# An antibody Fv against a RelE/ParE family toxin

A lysine on a surface loop marks this site on a type II toxin-antitoxin system RelE/ParE family toxin from an Anaerolineae bacterium. The starting antibody Fv surrounded it with residues from both chains. All structures and binding effects described here were computed predictions, not measurements.

Target sequence, possibly a single domain: MAGYKVVLSKRASKGLARLSPAARRTAEQVIETYLTTTPLTPIPGKTKRLRGKLAYLMQYDLSYGDRLWYWVDQAEHKVYIEYIGPHP

Starting Fv: VH: QVKLVESGGGVVQPGRSLRLSCEASGFTDGFNLSHWVRQAPGKGLEWVAVINTGGTQIYYADSVKGRFTISRDNSKNTVFMQMDSLRAEDTAVYYCHREDFYDDYYFDYWGQGTLVTVSS VL: DIQMTQSPSTLSASVGDRVTITCRASQSIDDFLAWYQQKAGKAPKLLIYKASTLQSGVPSRFSGSGSETDFTLTISSLQPDDVATYYCQQDKEITDTFGQGTKVEIK

In silico complex, binder last:
């Protein structure tokens, strides 16, 4: 069975809805595949850990400057998405 | 661009409770960290608590753990702090402090502060 | 927790003097160090973040330097408007920690 439940904050849900149709399809695919299955496996060129106070967050680079910020609760098998959209 | 207004301070006896509010206005979209920072009369700044936008990262200073609870209601752009079991050493001006994060930019905002006096 | 130690506690200088305030972290915080200015009766104001990046609207006589554990705030030519208390704050962890403050006065 797939290992992780993905939970979007209300801010992230609003960001997802504001994406272009193409970018939204990409983000939904990332949620349904990568984040649900192997969210702890880094993807060079696509994922990176943020720095400083935000170091608990990973960034997934969506196309055209959009990004998804998330962190993984391994104990609860959840992925929390905190932000979706252009760089803030 | 963002303005923060604290409210809820006052004079209370030790052991009582107060609830502080910090309402944000202006452009409030994006990712932020919201803090409470206090300053006792004539003393320095002391960080008290933080909450992230999603409410999934919450931390407290040791001096207030178990007595204070930070929370937020994003539909009202408001951050709260419930302060229970107040002590004389909690007497301070309480500031809300908000950090907005953009790619390479960093913005911070402070409210005017609200005074809490716990008189023994 | 990361502890921040500031010195001096109080500094008195003449208008035009170069003023230096130091801040030491109990462990490496890379360059994640902020400097705040607080005037009497007002909320703190951010001057510098990431150790050396000047916040928009802050006069160029303010500068910051250092990394890892040792940091310095410099005012190249002290002005009357610079009378205030200055705080360093670690920005490495989500739990902010402030130094004890340095009160700058004009003699």
């Amino acid at each position: 069975m797939a290992g992780y439940k993905v939970v979007l904050s209300k801010r992230a849900s609003k960001g997802l809805a504001r994406l272009s149709p193409a970018a939204r399809r990409t983000a939904e695919q990332v949620i349904e595949t990568y984040l649900t299955t192997t969210p702890l496996t880094p993807i060079p060129g696509k994922t990176k850990r943020l720095r400083g106070k935000l170091a608990y967050l990973m960034q997934y680079d969506l196309s055209y400057g959009d990004r998804l910020w998330y962190w993984v609760d391994q104990a609860e098998h959840k992925v929390y998405i905190e932000y979706i959209g252009p760089h803030p | 661009q963002v303005k923060l207004v604290e409210s809820g301070g006052g004079v209370v006896q030790p052991g009582r409770s107060l609830r502080l509010s910090c309402e944000a206005s202006g452009f409030t979209d994006g990712f932020n960290l919201s803090h409470w920072v206090r300053q006792a009369p004539g003393k320095g700044l002391e960080w008290v608590a933080v909450i992230n936008t999603g409410g999934t990262q919450i931390y407290y200073a040791d001096s207030v753990k178990g007595r204070f609870t930070i929370s937020r209601d994003n539909s009202k752009n408001t951050v709260f702090m419930q302060m229970d079991s107040l002590r004389a050493e909690d007497t301070a001006v309480y500031y809300c402090h908000r950090e907005d994060f953009y790619d390479d930019y960093y913005f911070d905002y402070w409210g005017q502060g609200t005074l809490v006096t716990v008189s023994s | 927790d990361i502890q921040m130690t500031q010195s001096p506690s109080t500094l008195s200088a003449s208008v035009g003097d170069r003023v230096t305030i130091t801040c030491r972290a109990s462990q490496s915080i890379d360059d994640f160090l902020a400097w705040y200015q607080q005037k009497a009766g007002k909320a703190p104001k951010l001057l510098i973040y990431k150790a050396s990046t000047l916040q928009s609207g802050v006069p160029s006589r303010f500068s910051g330097s250092g990394s890892e554990t040792d940091f310095t705030l410099t005012i190249s030519s002290l002005q009357p408007d610079d009378v205030a208390t200055y705080y360093c704050q670690q920005d490495k962890e989500i739990t902010d920690t402030f130094g004890q403050g340095t009160k700058v006065e004009i003699k």

H: and L: mark the binder's heavy and light chains, each numbered sequentially. Residues without a prefix belong to the target, where that lysine is K53. Nearby lay a strand surface bearing W69, W71, Y80 and E82, and a helix bearing R11. Each mutant was made from the working design, the best so far, and compared with it.

## 1. H:E99V

The sequence containing H:E99V was predicted to bind the target more loosely. In CDR-H3, the glutamate had lain against K53 and formed a salt bridge with it. Valine, short and uncharged, made no lasting target contact, and the bridge from L:D31 to R51 also disappeared. New contacts elsewhere, including H:Q57 against W71, apparently did not compensate. The starting sequence remained the working design.

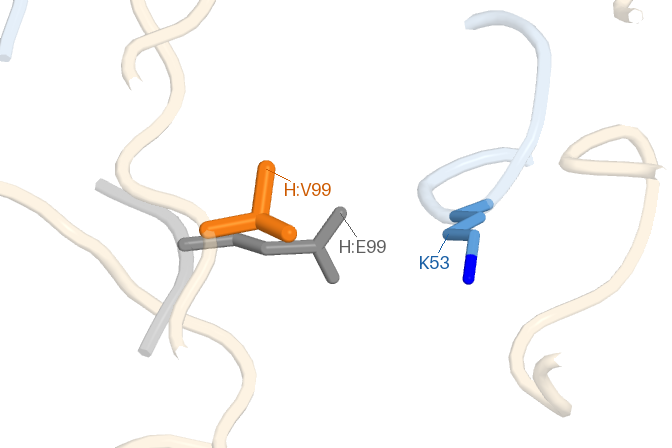
H:E99V is shown beside K53, with the old side chain in gray, the new one in orange and the target in blue. Dashes in these pictures mark polar contacts in a single prediction; only those that persist from model to model count as bonds in the text.

## 2. H:E99A

In the H:E99A variant, the binder's modelled hold on the target was weaker. Alanine likewise gave up both the salt bridge and the packing with K53. In CDR-H2, H:T53 lost touch with R11, and H:T56 lost its hydrogen bond to W71. Neither small replacement was kept, but these mutants could not show whether charge or reach mattered more.

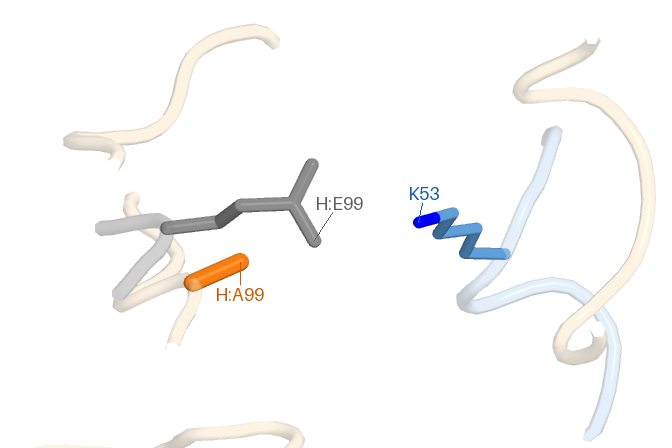
H:E99A is shown with target K53.

## 3. H:T53D

The model said H:T53D greatly strengthened the interface. This CDR-H2 threonine had simply rested against R11. Aspartate preserved that contact and added a salt bridge, while H:D29 gained a backbone hydrogen bond to R11. Supplying a negative partner for the arginine probably explained the gain, even though the positive H:R98 now lay close to it as well. This mutant became the working design.

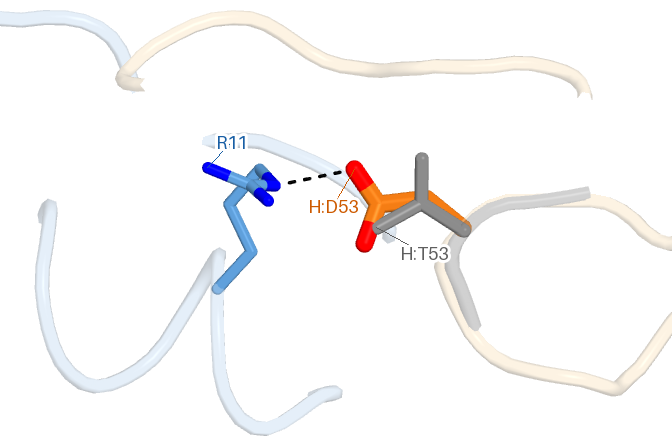
H:T53D is shown with target R11.

## 4. H:N52H

My read of the prediction for H:N52H was a large loss in affinity. The CDR-H2 asparagine had hydrogen-bonded to Y56 and E82. Histidine touched both but kept only the bond to E82. Nearby, H:T56 lost its hydrogen bonds to W71 and E82, along with its packing on W71. The ring seemed too bulky for this closely fitted polar network, and it was not retained.

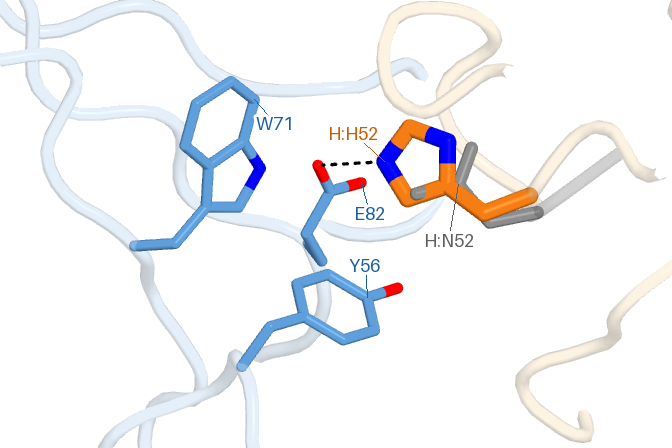
H:N52H is shown with target Y56, W71 and E82.

## 5. H:N52R

H:N52R was predicted to strongly disfavor complex formation. Arginine might have paired with E82, but it instead lay against Y56 and hydrogen-bonded to the backbone of K53, abandoning both of asparagine's bonds. H:F31 came away from L54, H:D53 stopped packing on R11, and H:D29 lost its salt bridge to R18. Despite some new packing elsewhere, excess size again looked like the problem. Asparagine stayed.

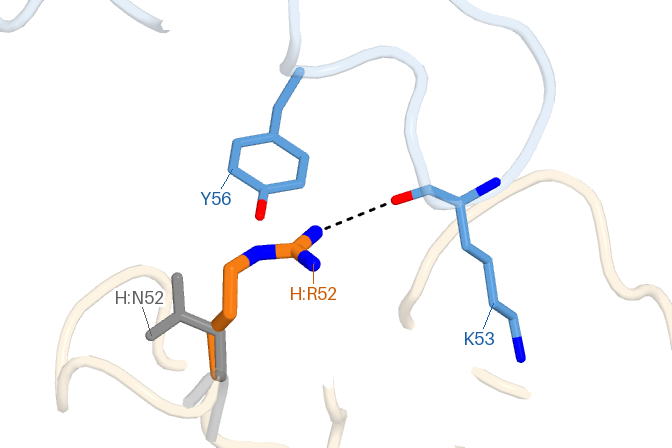
H:N52R is shown with target K53 and Y56, with the old binder laid onto the new pose.

## 6. L:I94Q

The sequence containing L:I94Q was computed to bind much more loosely. This CDR-L3 isoleucine had only grazed K53 and Y56. Glutamine packed against K53, but backbone hydrogen bonds from H:G54 to E82 and from L:D91 to K53 were lost. A polar amide may have suited the spot beside the tyrosine poorly, although the local contacts did not fully explain so large a drop. The mutation was discarded.

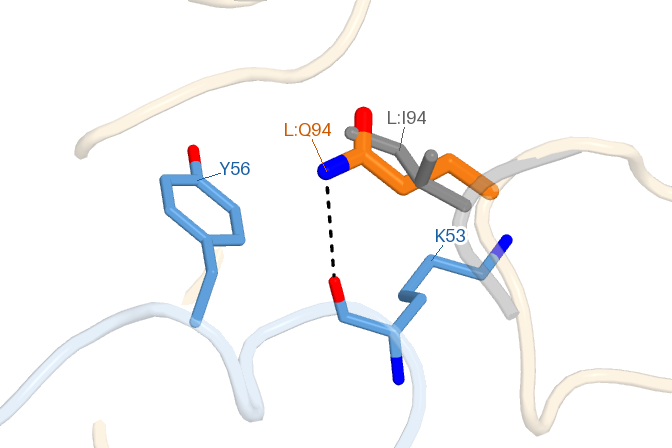
L:I94Q is shown with target K53 and Y56.

## 7. L:I94L

With L:I94L, the binder's predicted hold was essentially unchanged. Leucine settled against both K53 and Y56, closer than isoleucine had been. The backbone bond from L:D91 to K53 was lost here too, so that loss alone was unlikely to explain glutamine's result. The position appeared to prefer a hydrophobic side chain, and isoleucine was kept.

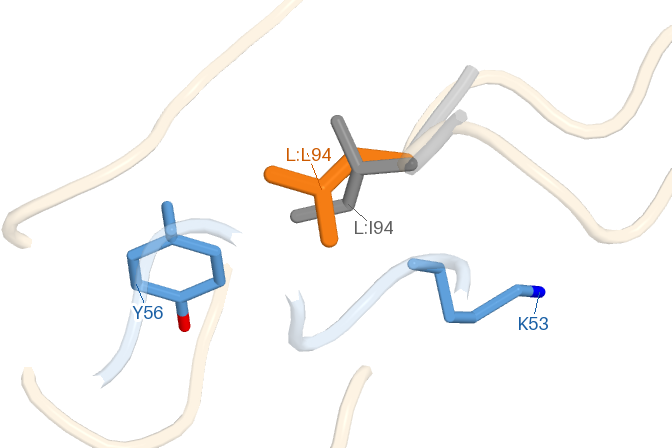
L:I94L is shown with target K53 and Y56.

## 8. H:E99F

According to the model, H:E99F strengthened the interface. Phenylalanine gave up the salt bridge to K53 but still packed against the lysine, which valine and alanine had failed to do. An aromatic face suits a lysine's long hydrocarbon stem, and L:D91 and L:D96 remained available to balance its charge.

L:I94 also gained packing on Y56, and H:R98 was no longer close to the like-charged R11, although L:K92 lost a backbone bond to K53. Any of these shifts could have contributed. The mutation joined H:T53D in the working design.

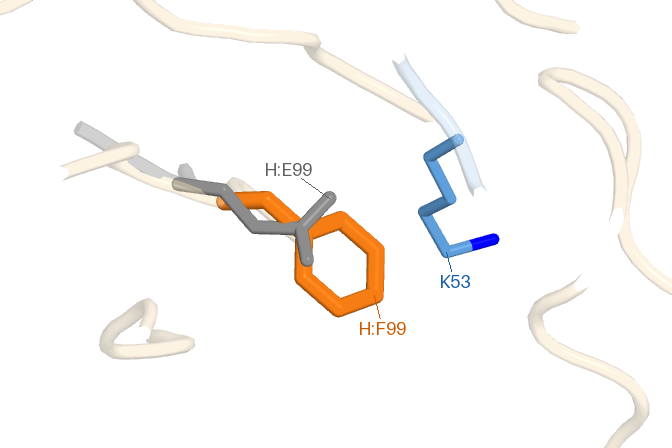
H:E99F is shown with target K53.

## 9. H:N52R

I read the prediction for H:N52R, now combined with H:F99, as another large loss in affinity. The complex could not be placed reliably, so nothing could be said about what replaced asparagine's bonds to Y56 and E82. The result agreed with the earlier bulky replacements, and the working design stood.

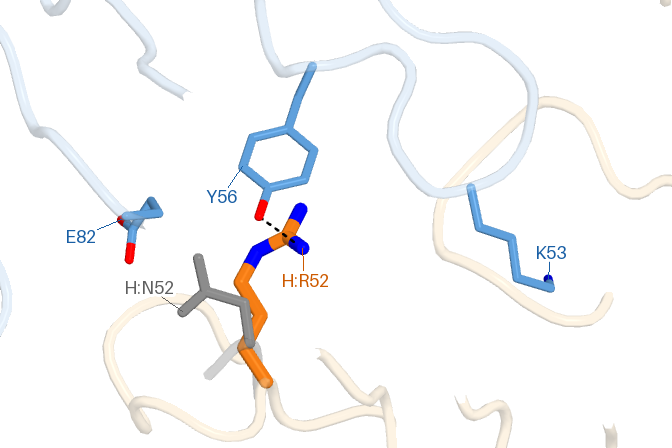
H:N52R is shown with target K53, Y56 and E82.

## 10. H:L33N and L:Q89L

Together, H:L33N and L:Q89L likely left complex formation about the same in the model. The CDR-H1 leucine had packed on K53, whereas asparagine only brushed K53, L54 and Y56. In CDR-L3, leucine lost glutamine's faint contact with K53. H:F31 gained packing on R11, perhaps offsetting these losses. The separate effects could not be resolved, and neither mutation was kept.

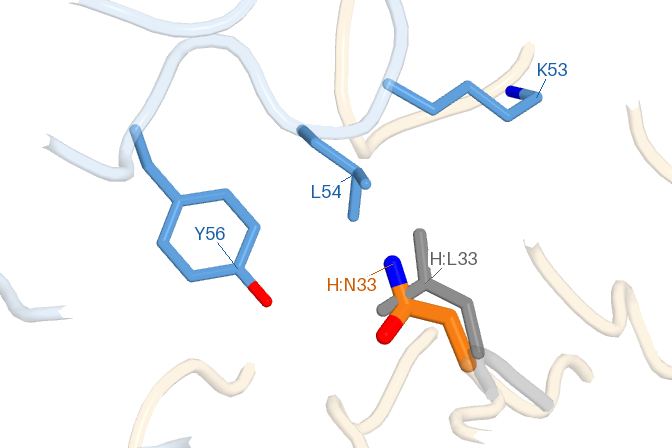
H:L33N is shown with target K53, L54 and Y56.

## 11. H:F99T and L:Q90E

The sequence containing H:F99T and L:Q90E bound about as tightly, by prediction. Threonine lost the ring's packing on K53 and found no other steady contact. The new CDR-L3 glutamate stayed at the fringe of K53, as glutamine had, without a salt bridge. Its charge may have compensated from a distance, but the contacts did not explain the tie. Phenylalanine was therefore not the only workable choice at H:99, though the working design retained it.

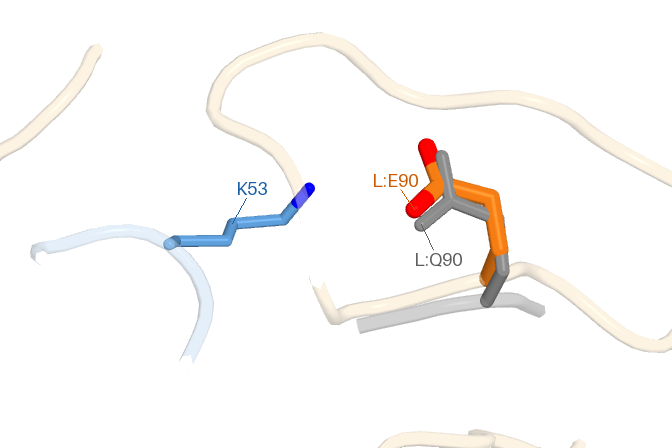
L:Q90E is shown with target K53.

## 12. H:F31G

In the H:F31G variant, the computed hold on the target was far weaker. This CDR-H1 ring had nestled among L54, L57, W69 and E82, whereas glycine merely skimmed R11. The binder shifted its pose: H:Y102 met W69 and H:Y105 met H87, but H:T56 lost its bond to E82, H:Q57 left W71 and H:F101 left K53. The ring appeared to anchor the whole arrangement in a largely hydrophobic patch, and it stayed.

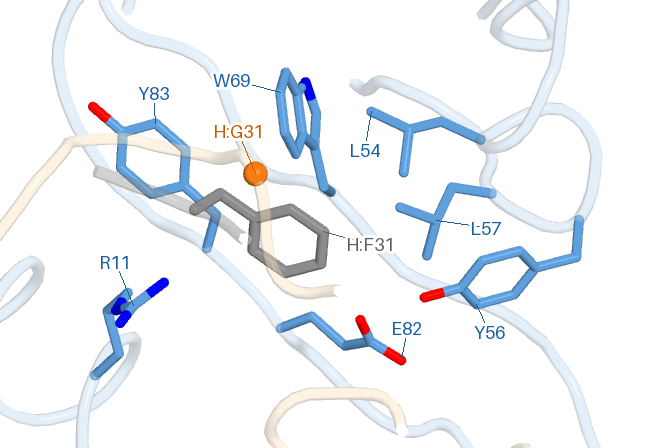
H:F31G is shown with target R11, L54, Y56, L57, W69, E82 and Y83.

## 13. H:F101I

The model said H:F101I left the interface about as strong as before. Isoleucine packed on K53 and L54 just as the CDR-H3 phenylalanine had, suggesting that hydrophobic bulk sufficed without aromaticity. H:Y106 gained contact with K53, while H:F31 traded L57 for R11. The mutation was not carried forward.

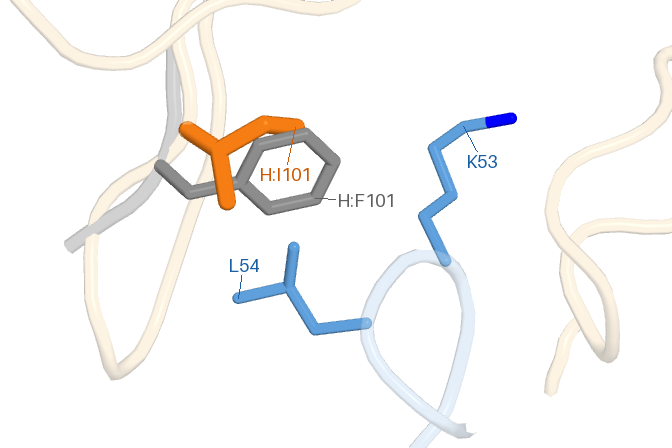
H:F101I is shown with target K53 and L54.

## 14. H:G54R

My reading of H:G54R was a large predicted loss in affinity. The CDR-H2 glycine had made only light contact with S9 and E82. Arginine packed on both and formed a salt bridge with E82. However, H:N52 lost its bond to E82, H:D53 lost its packing on R11, and H:F31 moved from L54 toward R11 and Y83. The new charge pair probably cost more in disrupted fit than it supplied, so glycine remained.

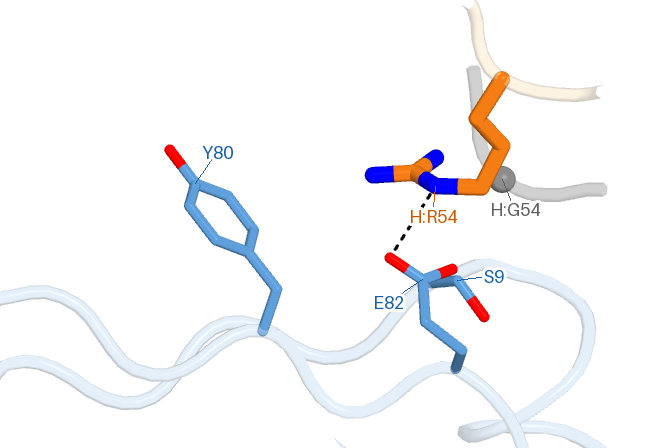
H:G54R is shown with target S9, Y80 and E82.

## 15. H:N52S and H:Q57K

H:N52S with H:Q57K was predicted to favor complex formation. Serine kept the hydrogen bond to E82 and packed against Y56 instead of bonding to it. Also in CDR-H2, lysine lay against Y56 and W71 as glutamine had, a setting that suits a long, positively charged side chain. H:F31 gained contact with Y83, and H:L33 with Y56. The smaller serine may have allowed closer seating, but neither mutation was tested alone. Both entered the working design.

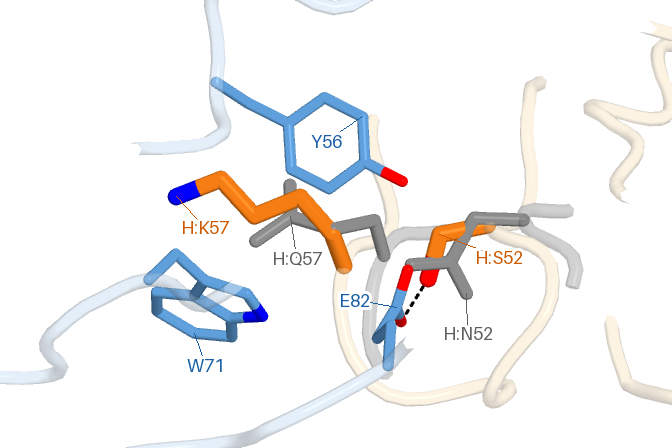
H:Q57K and H:N52S are shown with target Y56, W71 and E82.

## 16. H:G30N

The sequence containing H:G30N was predicted to bind with much the same tightness. Asparagine preserved this CDR-H1 position's backbone hydrogen bond to R11, which needed no particular side chain. Neighboring H:D29 gained a salt bridge to R11 without evident benefit, perhaps because H:D53 already served that role. Glycine was kept.

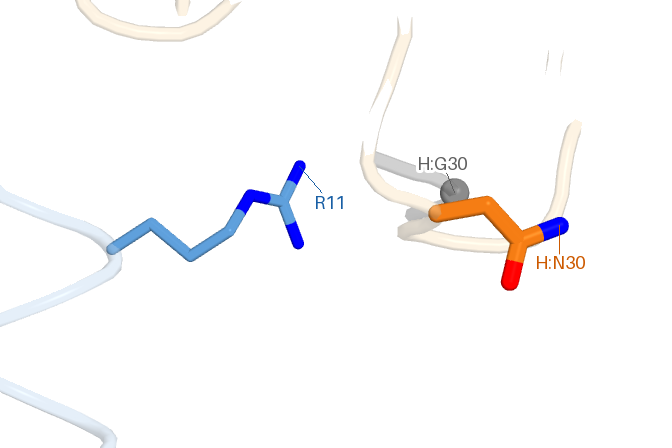
H:G30N is shown with target R11.

## What the target wanted

The best design came from mutant 15 and carried H:N52S, H:T53D, H:Q57K and H:E99F. It was predicted to bind far better than the start, with a confidently modelled interface.

Final Fv: VH: QVKLVESGGGVVQPGRSLRLSCEASGFTDGFNLSHWVRQAPGKGLEWVAVISDGGTKIYYADSVKGRFTISRDNSKNTVFMQMDSLRAEDTAVYYCHRFDFYDDYYFDYWGQGTLVTVSS VL: DIQMTQSPSTLSASVGDRVTITCRASQSIDDFLAWYQQKAGKAPKLLIYKASTLQSGVPSRFSGSGSETDFTLTISSLQPDDVATYYCQQDKEITDTFGQGTKVEIK

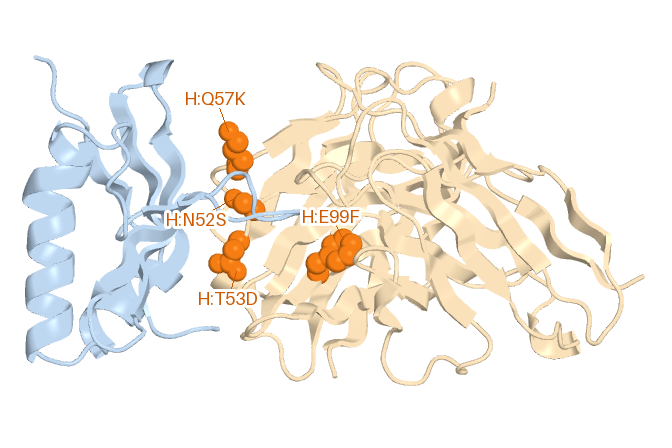
The whole final complex is shown with the target in pale blue, the binder in pale orange and the side chains that differ from the start as orange spheres.

The predictions favored an acidic partner for R11 at H:53 and a large hydrophobic anchor at H:31, against L54, L57 and W69. Around E82 they favored compact residues: serine or asparagine at H:52 and glycine at H:54, with the untested H:T56 bonding to W71 and E82. Lysine at H:57 suited Y56 and W71, at least alongside H:S52.

K53 was held by the salt bridges of L:D91 and L:D96 and by nonpolar packing. Phenylalanine was preferred to glutamate at H:99, although threonine paired with L:E90 did about as well. H:101 accepted phenylalanine or isoleucine, and L:94 isoleucine or leucine.

The predictions argued against valine or alanine at H:99, glutamine at L:94, removing the H:31 ring, and placing bulky residues at H:52 or H:54, even when one made a new salt bridge with E82.